Shaping a minibinder to the surface of an HPt domain

A protein surface that mixes oily and charged side chains sets a binder two tasks: it must cover the nonpolar groups closely, while leaving the charges in reach of water or a suitable partner. The target here, an HPt domain-containing protein from Spirochaetia, has such a site, with leucines and aromatic rings lying among lysines, arginines and acidic residues.

Target sequence: MAETSPVLDSDTIGKLRALNRPGKKDLVEELSELFFSDSPALLDTAQGCLESQDYDGLYKAIHRLKGSALYIGGAQLGELCQKIMASAKAEDENALSSEMQDLKPAYDRLAQALKSETSGG

Starting sequence of the 64-residue minibinder: SPKGDPKHRRYNEKIRDRVLEHLPELPNAEARLRFLEENKSWILVAGSAAGADVFARLQRIARQ

Computed backbone of the complex, before any changes:
């Protein structure tokens, strides 16, 4: 089986939901709010680092994004982040160019999936 | 000093609080420790030191 990860890992979401309690805010929603409060700045930082060839800064920004994504089950974005981190460590400009073009679309897919998981009704 | 990652710490804290509410619903220390071990990978997401510290504290509570 290829390494194709789902946009949103259902096992992780299920585990988070198993921790929900009556009268408490939905945990997936709480973690999504944290993710949305921080991630746009991380995307901007990563793109700026790529453009200035700051591979250490790129690695650090993507490492933070990966961690945030995995906490909420963002397996597909997490997998892409892992590839970008490896390419940044290797200073592989060709791989980085291709992988970074995929970053915003992967983020957008995760954002849409999270909104669907936390919508009422 | 670590500038810390307040966003990752806040993830850990929210998860920790909910796990603490869940552990007493399990029948014994063995069940509580098994729950933590089976869920270790996502509790320790990103391999953060804060995540590892939270997990060790949860294990101490689970043993009680």

All structures and effects are computed, not measured, and come from comparing how a prediction model rates each interface. Each mutant carries one replacement and is compared with the parent sequence, meaning the best design so far.

The first mutant changes binder tyrosine 11 to methionine. The tyrosine, in the first helix, lies against target Leu31, Leu34, Ser68 and Tyr71 and hydrogen-bonds to the backbone of target Phe35. Predicted binding is unchanged, and Tyr11 stays. Methionine keeps the packing without the hydrogen bond, which suggests that filling this space matters more than the hydroxyl group does.

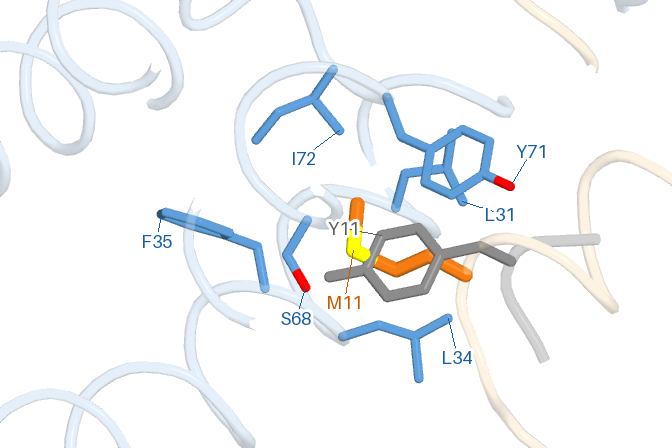
Binder tyrosine 11 to methionine, with the old side chain gray, the new one orange, and target residues including Leu31, Leu34 and Tyr71 blue. Each close-up shows one of several predicted models, with close polar atoms joined by dashes; some don't hold up in repeat predictions, and the text doesn't count them.

Binder aspartate 5 to glutamine alters a loop residue that forms a salt bridge with target Arg64. The replacement is predicted to be harmless, but with no gain it is not kept. Gln5 finds no lasting contact with the target, so the salt bridge appears to contribute little.

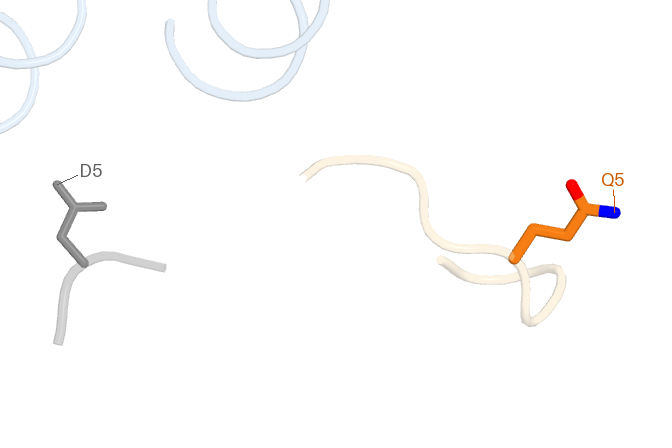
Binder aspartate 5 to glutamine, with the old binder laid onto the new pose and no target residue near enough to draw.

Binder aspartate 5 to tryptophan puts a large ring in place of the same partner of target Arg64. The mutant ranks about level with the parent sequence, which keeps Asp5. Trp5 rests against the arginine without pairing charges. An acid, an amide and an aromatic ring fare alike, so this position seems permissive.

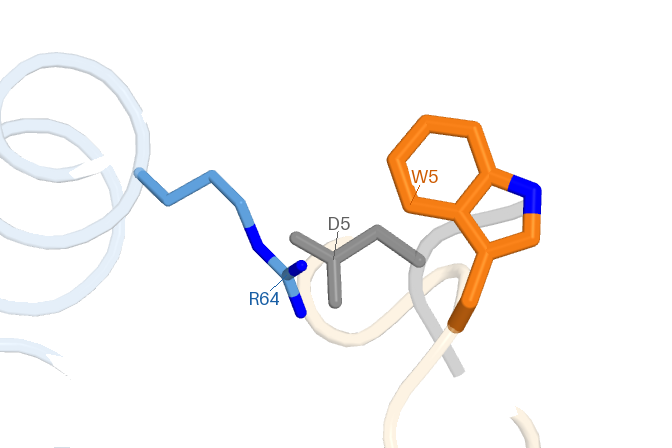
Binder aspartate 5 to tryptophan, beside target Arg64.

In the binder's first helix, lysine 7 to arginine changes a side chain that leans on target Asp38. Predicted binding is unchanged, and the replacement is set aside. Arg7 forms a salt bridge with Asp38 and reaches target Leu42, but also brings its positive charge close to target Arg64. The attraction and repulsion may cancel.

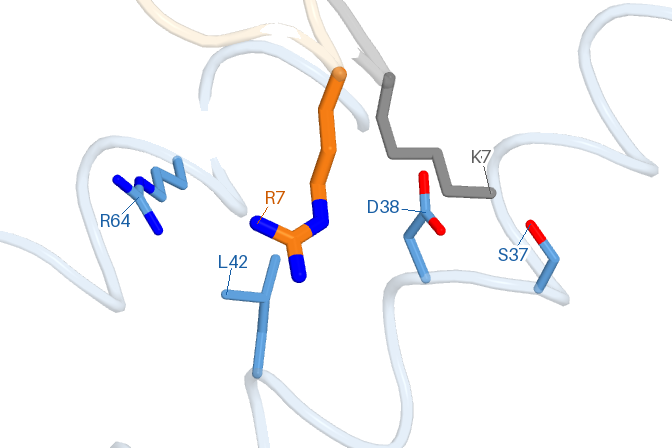
Binder lysine 7 to arginine, with target Ser37, Asp38, Leu42 and Arg64.

Farther along that helix, binder histidine 22 to asparagine replaces a ring that touches target Leu19. The mutant comes out even in the prediction, so His22 remains. Asn22 still touches the leucine, hydrogen-bonds to its backbone and meets target Arg21. A longer list of contacts does not necessarily make a better interface.

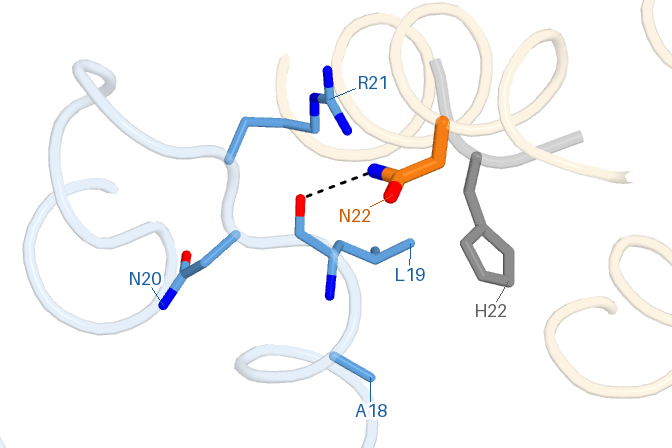
Binder histidine 22 to asparagine, with target Ala18, Leu19, Asn20 and Arg21.

In the binder's second helix, asparagine 39 to aspartate adds a negative charge to a residue lying against target Lys15. This is predicted to be harmless, and the parent sequence stands. Asp39 does form a salt bridge with the lysine, but such a pair may only repay the cost of drawing both charges away from water.

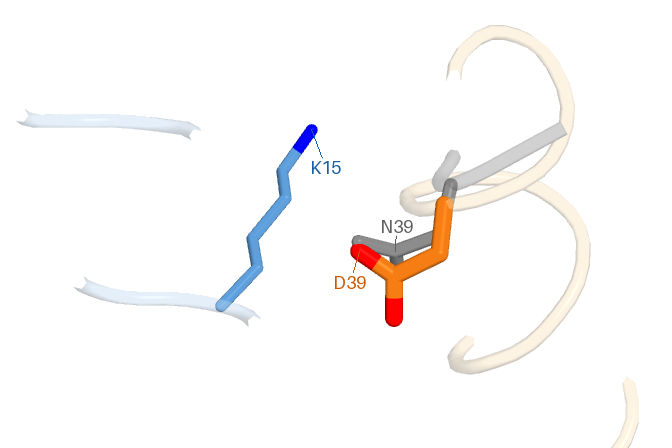
Binder asparagine 39 to aspartate, beside target Lys15.

Binder valine 45 to glycine removes a loop side chain that rests on target Leu70 and Tyr71. Predicted binding is unchanged, and Val45 is retained. Gly45 only grazes Tyr71, while binder Ile15 picks up a contact with target Leu16. Either the valine adds little or small adjustments elsewhere make up for it.

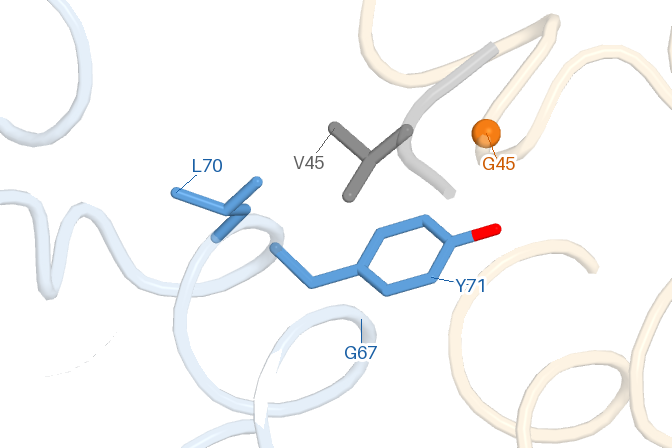
Binder valine 45 to glycine, with target Gly67, Leu70 and Tyr71.

Binder tryptophan 42 to leucine shrinks a second-helix residue that lies across target Lys15, Leu16 and Leu19. Predicted binding is greatly improved, and this mutant becomes the parent sequence. The leucine sits against target Thr12, Lys15 and Leu16. The binder's first helix gains contacts too: Tyr11 with target Ile72, Ile15 with target Leu16, and Glu21 in a salt bridge with target Arg21. The bulky ring may have kept both helices from settling onto the surface.

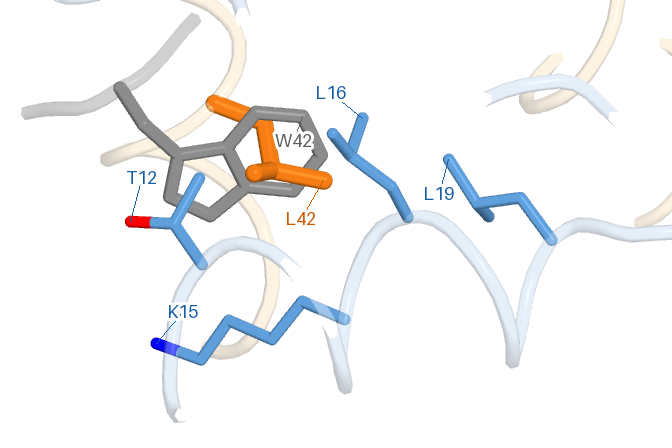
Binder tryptophan 42 to leucine, with target Thr12, Lys15, Leu16 and Leu19.

Binder leucine 42 to alanine shortens the side chain now touching target Thr12, Lys15 and Leu16. The mutant ranks far worse, so the leucine stays. Ala42 reaches only Lys15, and binder Tyr11 loses target Ile72. A methyl group is probably too small to cover this patch.

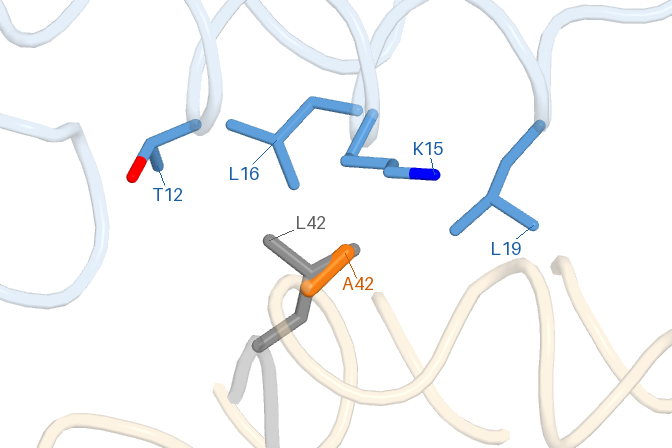
Binder leucine 42 to alanine, with target Thr12, Lys15, Leu16 and Leu19.

Binder tyrosine 11 to tryptophan enlarges the ring held among target Leu31, Leu34, Ser68, Tyr71 and Ile72. The replacement is predicted to be very harmful and is dropped. Trp11 keeps those neighbors and touches target Phe35, though without the hydrogen bond to its backbone. Meanwhile binder Ile15 loses target Leu16 and Leu31, and binder Arg10 loses target Leu34. Methionine gave up the same hydrogen bond at no evident cost, so the likelier cause is that the larger ring pries neighboring residues off the target.

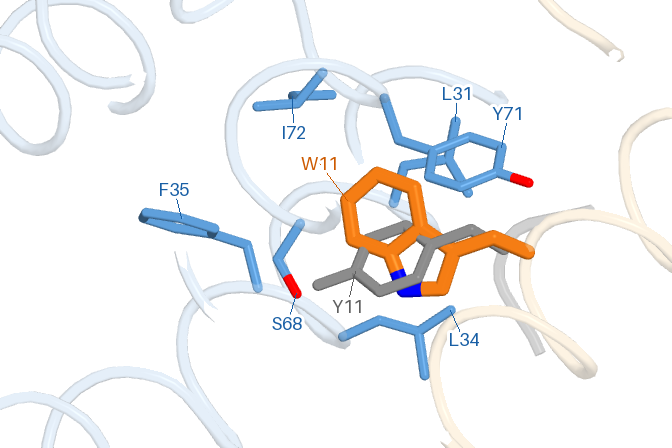
Binder tyrosine 11 to tryptophan, with target Leu31, Leu34, Phe35, Ser68, Tyr71 and Ile72.

Binder lysine 7 to isoleucine makes the residue beside target Asp38 nonpolar. The mutant comes out ahead in the prediction and is carried forward as the parent sequence. Ile7 packs against target Leu42, and neighboring binder His8 now touches target His63 and hydrogen-bonds to its backbone, although a few contacts elsewhere are lost. Arginine also reached that leucine without benefit, so the advantage may lie in making the contact with no positive charge near target Arg64.

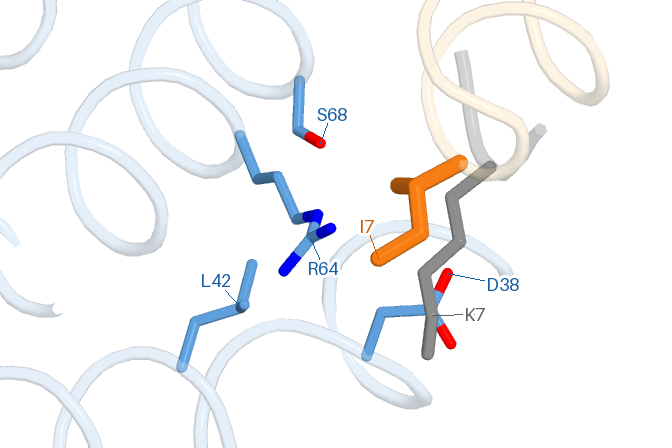
Binder lysine 7 to isoleucine, with target Asp38, Leu42, Arg64 and Ser68.

Binder histidine 8 to leucine replaces a residue that hydrogen-bonds to the backbone of target His63 and Arg64 and also touches target Gly67 and Tyr71. Predicted binding is unchanged, leaving His8 in place. Leu8 lies against target Arg64, Gly67 and Ser68. Its packing, with small gains elsewhere, may offset the missing hydrogen bonds.

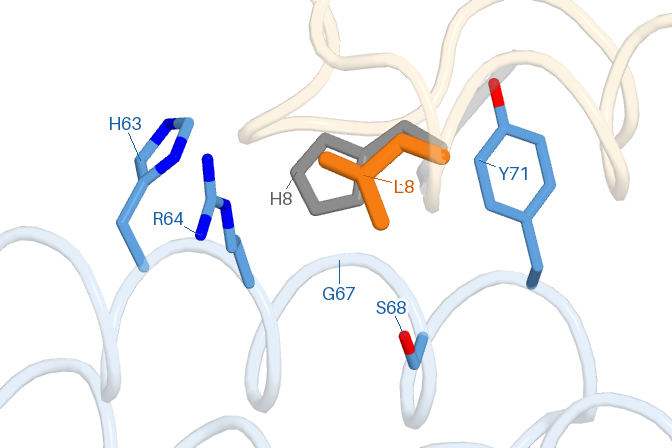
Binder histidine 8 to leucine, with target His63, Arg64, Gly67, Ser68 and Tyr71.

In the middle of the first helix, binder isoleucine 15 to aspartate changes a residue in contact with target Leu16, Leu31 and Tyr71. The mutant ranks far worse and is discarded. The model cannot place it on the target with confidence, so its contacts are unknown. A likely explanation is that a carboxylate would have to shed its water among nonpolar side chains that offer little in return.

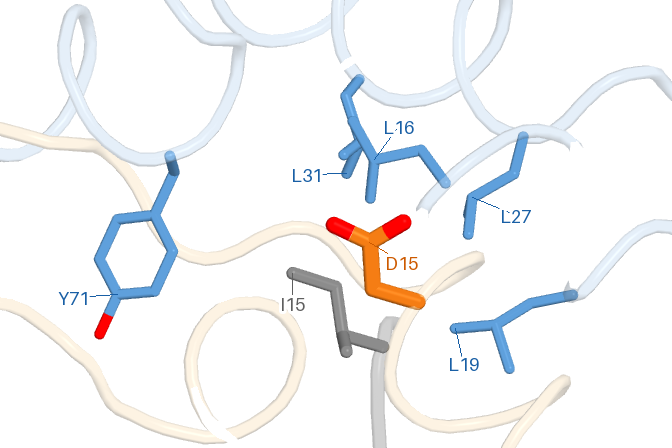
Binder isoleucine 15 to aspartate, laid onto the earlier design's pose, with target Leu16, Leu19, Leu27, Leu31 and Tyr71.

Binder isoleucine 15 to phenylalanine offers an aromatic ring to the same partners, target Leu16, Leu31 and Tyr71. Predicted binding is greatly reduced, and Ile15 remains. Phe15 touches target Leu16 and Leu19 but no longer Leu31 or Tyr71, and binder His8, Tyr11 and Arg18 also lose contacts. Being hydrophobic is apparently not enough, and the space seems to suit a compact, branched shape.

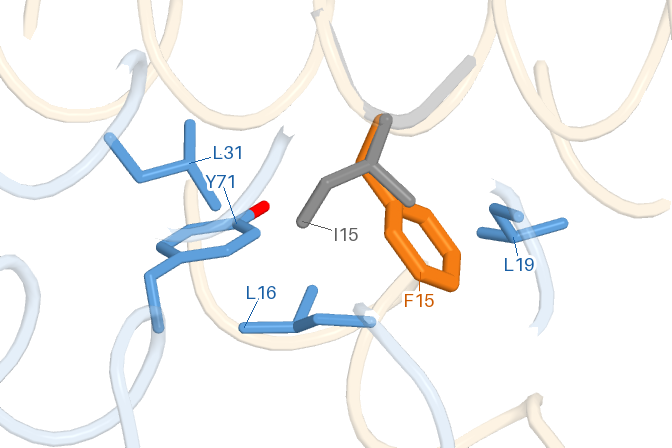
Binder isoleucine 15 to phenylalanine, with target Leu16, Leu19, Leu31 and Tyr71.

Binder glycine 47 to tyrosine adds a side chain to a loop residue whose backbone hydrogen-bonds to target His63. The mutant comes out behind in the prediction and is not kept. Tyr47 has no stable partner on the target, and the hydrogen bonds from binder His8 to the target His63 backbone and from binder Ser41 to target Lys15 disappear. Glycine may allow a loop shape or a close approach that tyrosine cannot.

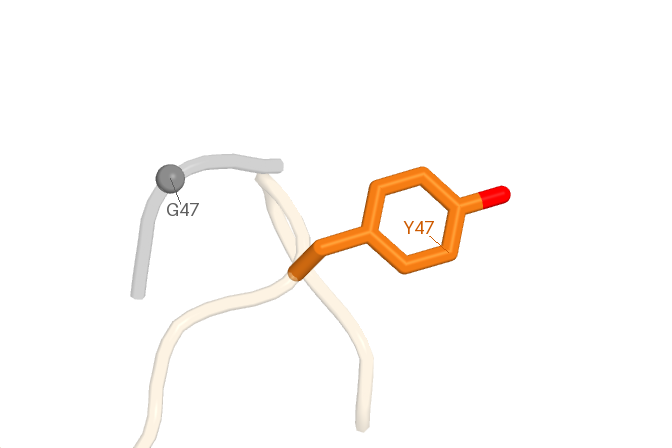
Binder glycine 47 to tyrosine, with the old binder laid onto the new pose and no target residue near enough to draw.

Binder leucine 42 to phenylalanine changes the residue resting on target Thr12, Lys15 and Leu16. This is predicted to be strongly harmful, and the parent sequence keeps its leucine. Phe42 holds the same partners and adds target Leu19, yet binder His22, Ser41 and Gly47 lose hydrogen bonds to the target. As with tryptophan, a rigid ring here probably disturbs how the rest of the binder sits.

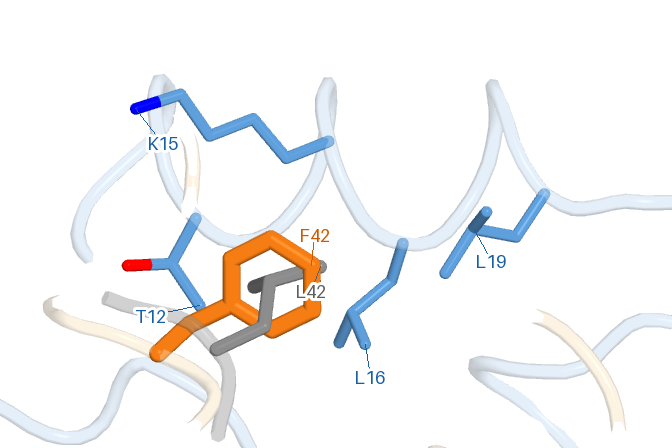
Binder leucine 42 to phenylalanine, with target Thr12, Lys15, Leu16 and Leu19.

Binder asparagine 12 to alanine trims a first-helix residue that touches and hydrogen-bonds to target Tyr71. The replacement is predicted to be helpful and joins the parent sequence. Ala12 still touches the tyrosine, which now hydrogen-bonds to the backbone of binder Ile43, while a few other contacts lapse. Alanine favors helices more than asparagine does, and it may steady this one while letting the target's ring take another partner.

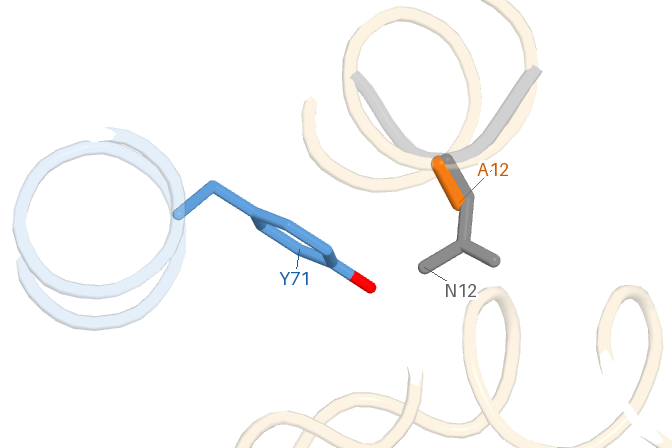
Binder asparagine 12 to alanine, beside target Tyr71.

Binder arginine 18 to tyrosine replaces a first-helix residue that pairs with target Glu30, touches target Leu27 and hydrogen-bonds to the target loop at Asn20 and the Lys25 backbone. Predicted binding is unchanged, so Arg18 stays. Tyr18 keeps the backbone hydrogen bond and lies against target Leu19, Asn20, Lys24 and Leu27. Broader packing plausibly compensates for the lost salt bridge.

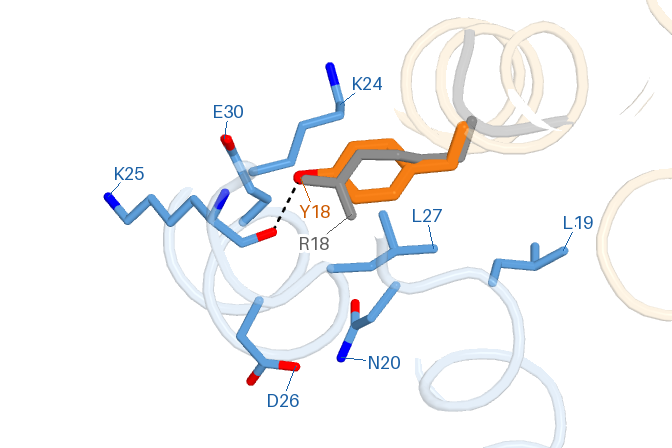
Binder arginine 18 to tyrosine, with target residues including Leu19, Asn20, Lys25, Leu27 and Glu30.

The best design of the series combines tryptophan 42 to leucine, lysine 7 to isoleucine and asparagine 12 to alanine. It ranks far better than the start, and its interface is predicted with confidence.

Final sequence: SPKGDPIHRRYAEKIRDRVLEHLPELPNAEARLRFLEENKSLILVAGSAAGADVFARLQRIARQ

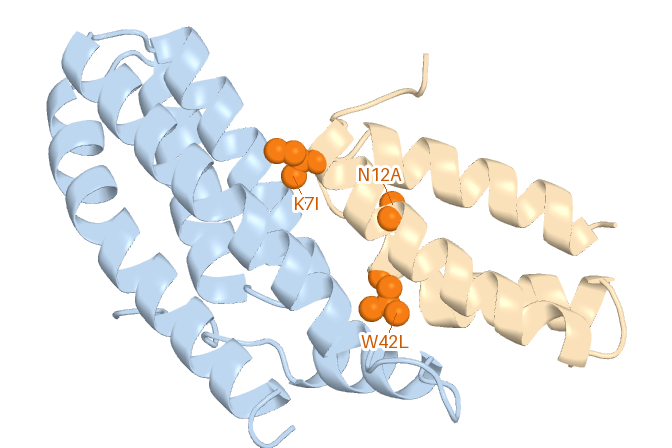
The whole final complex, with the target pale blue, the binder pale orange and the side chains that differ from the start as orange spheres.

Against this target, the predictions favor a nonpolar core of closely matched size at binder positions 11, 15 and 42. Position 11 takes tyrosine or methionine against target Leu31, Leu34 and Tyr71. Position 15 does best with isoleucine among target Leu16, Leu31 and Tyr71, and position 42 with leucine against target Thr12, Lys15 and Leu16. Around this core, they favor isoleucine at binder position 7 facing target Leu42, a small alanine at position 12 beside target Tyr71, and glycine in the loop at position 47.

Binder positions 5, 8, 18, 22, 39 and 45 tolerate the replacements tried, and adding or removing a salt bridge at 5, 18 or 39 leaves predicted binding about the same. What the predictions disfavor in the binder is tryptophan at 11, a negative charge or an aromatic ring at 15, tyrosine at 47, and at 42 either an aromatic ring or a side chain as short as alanine.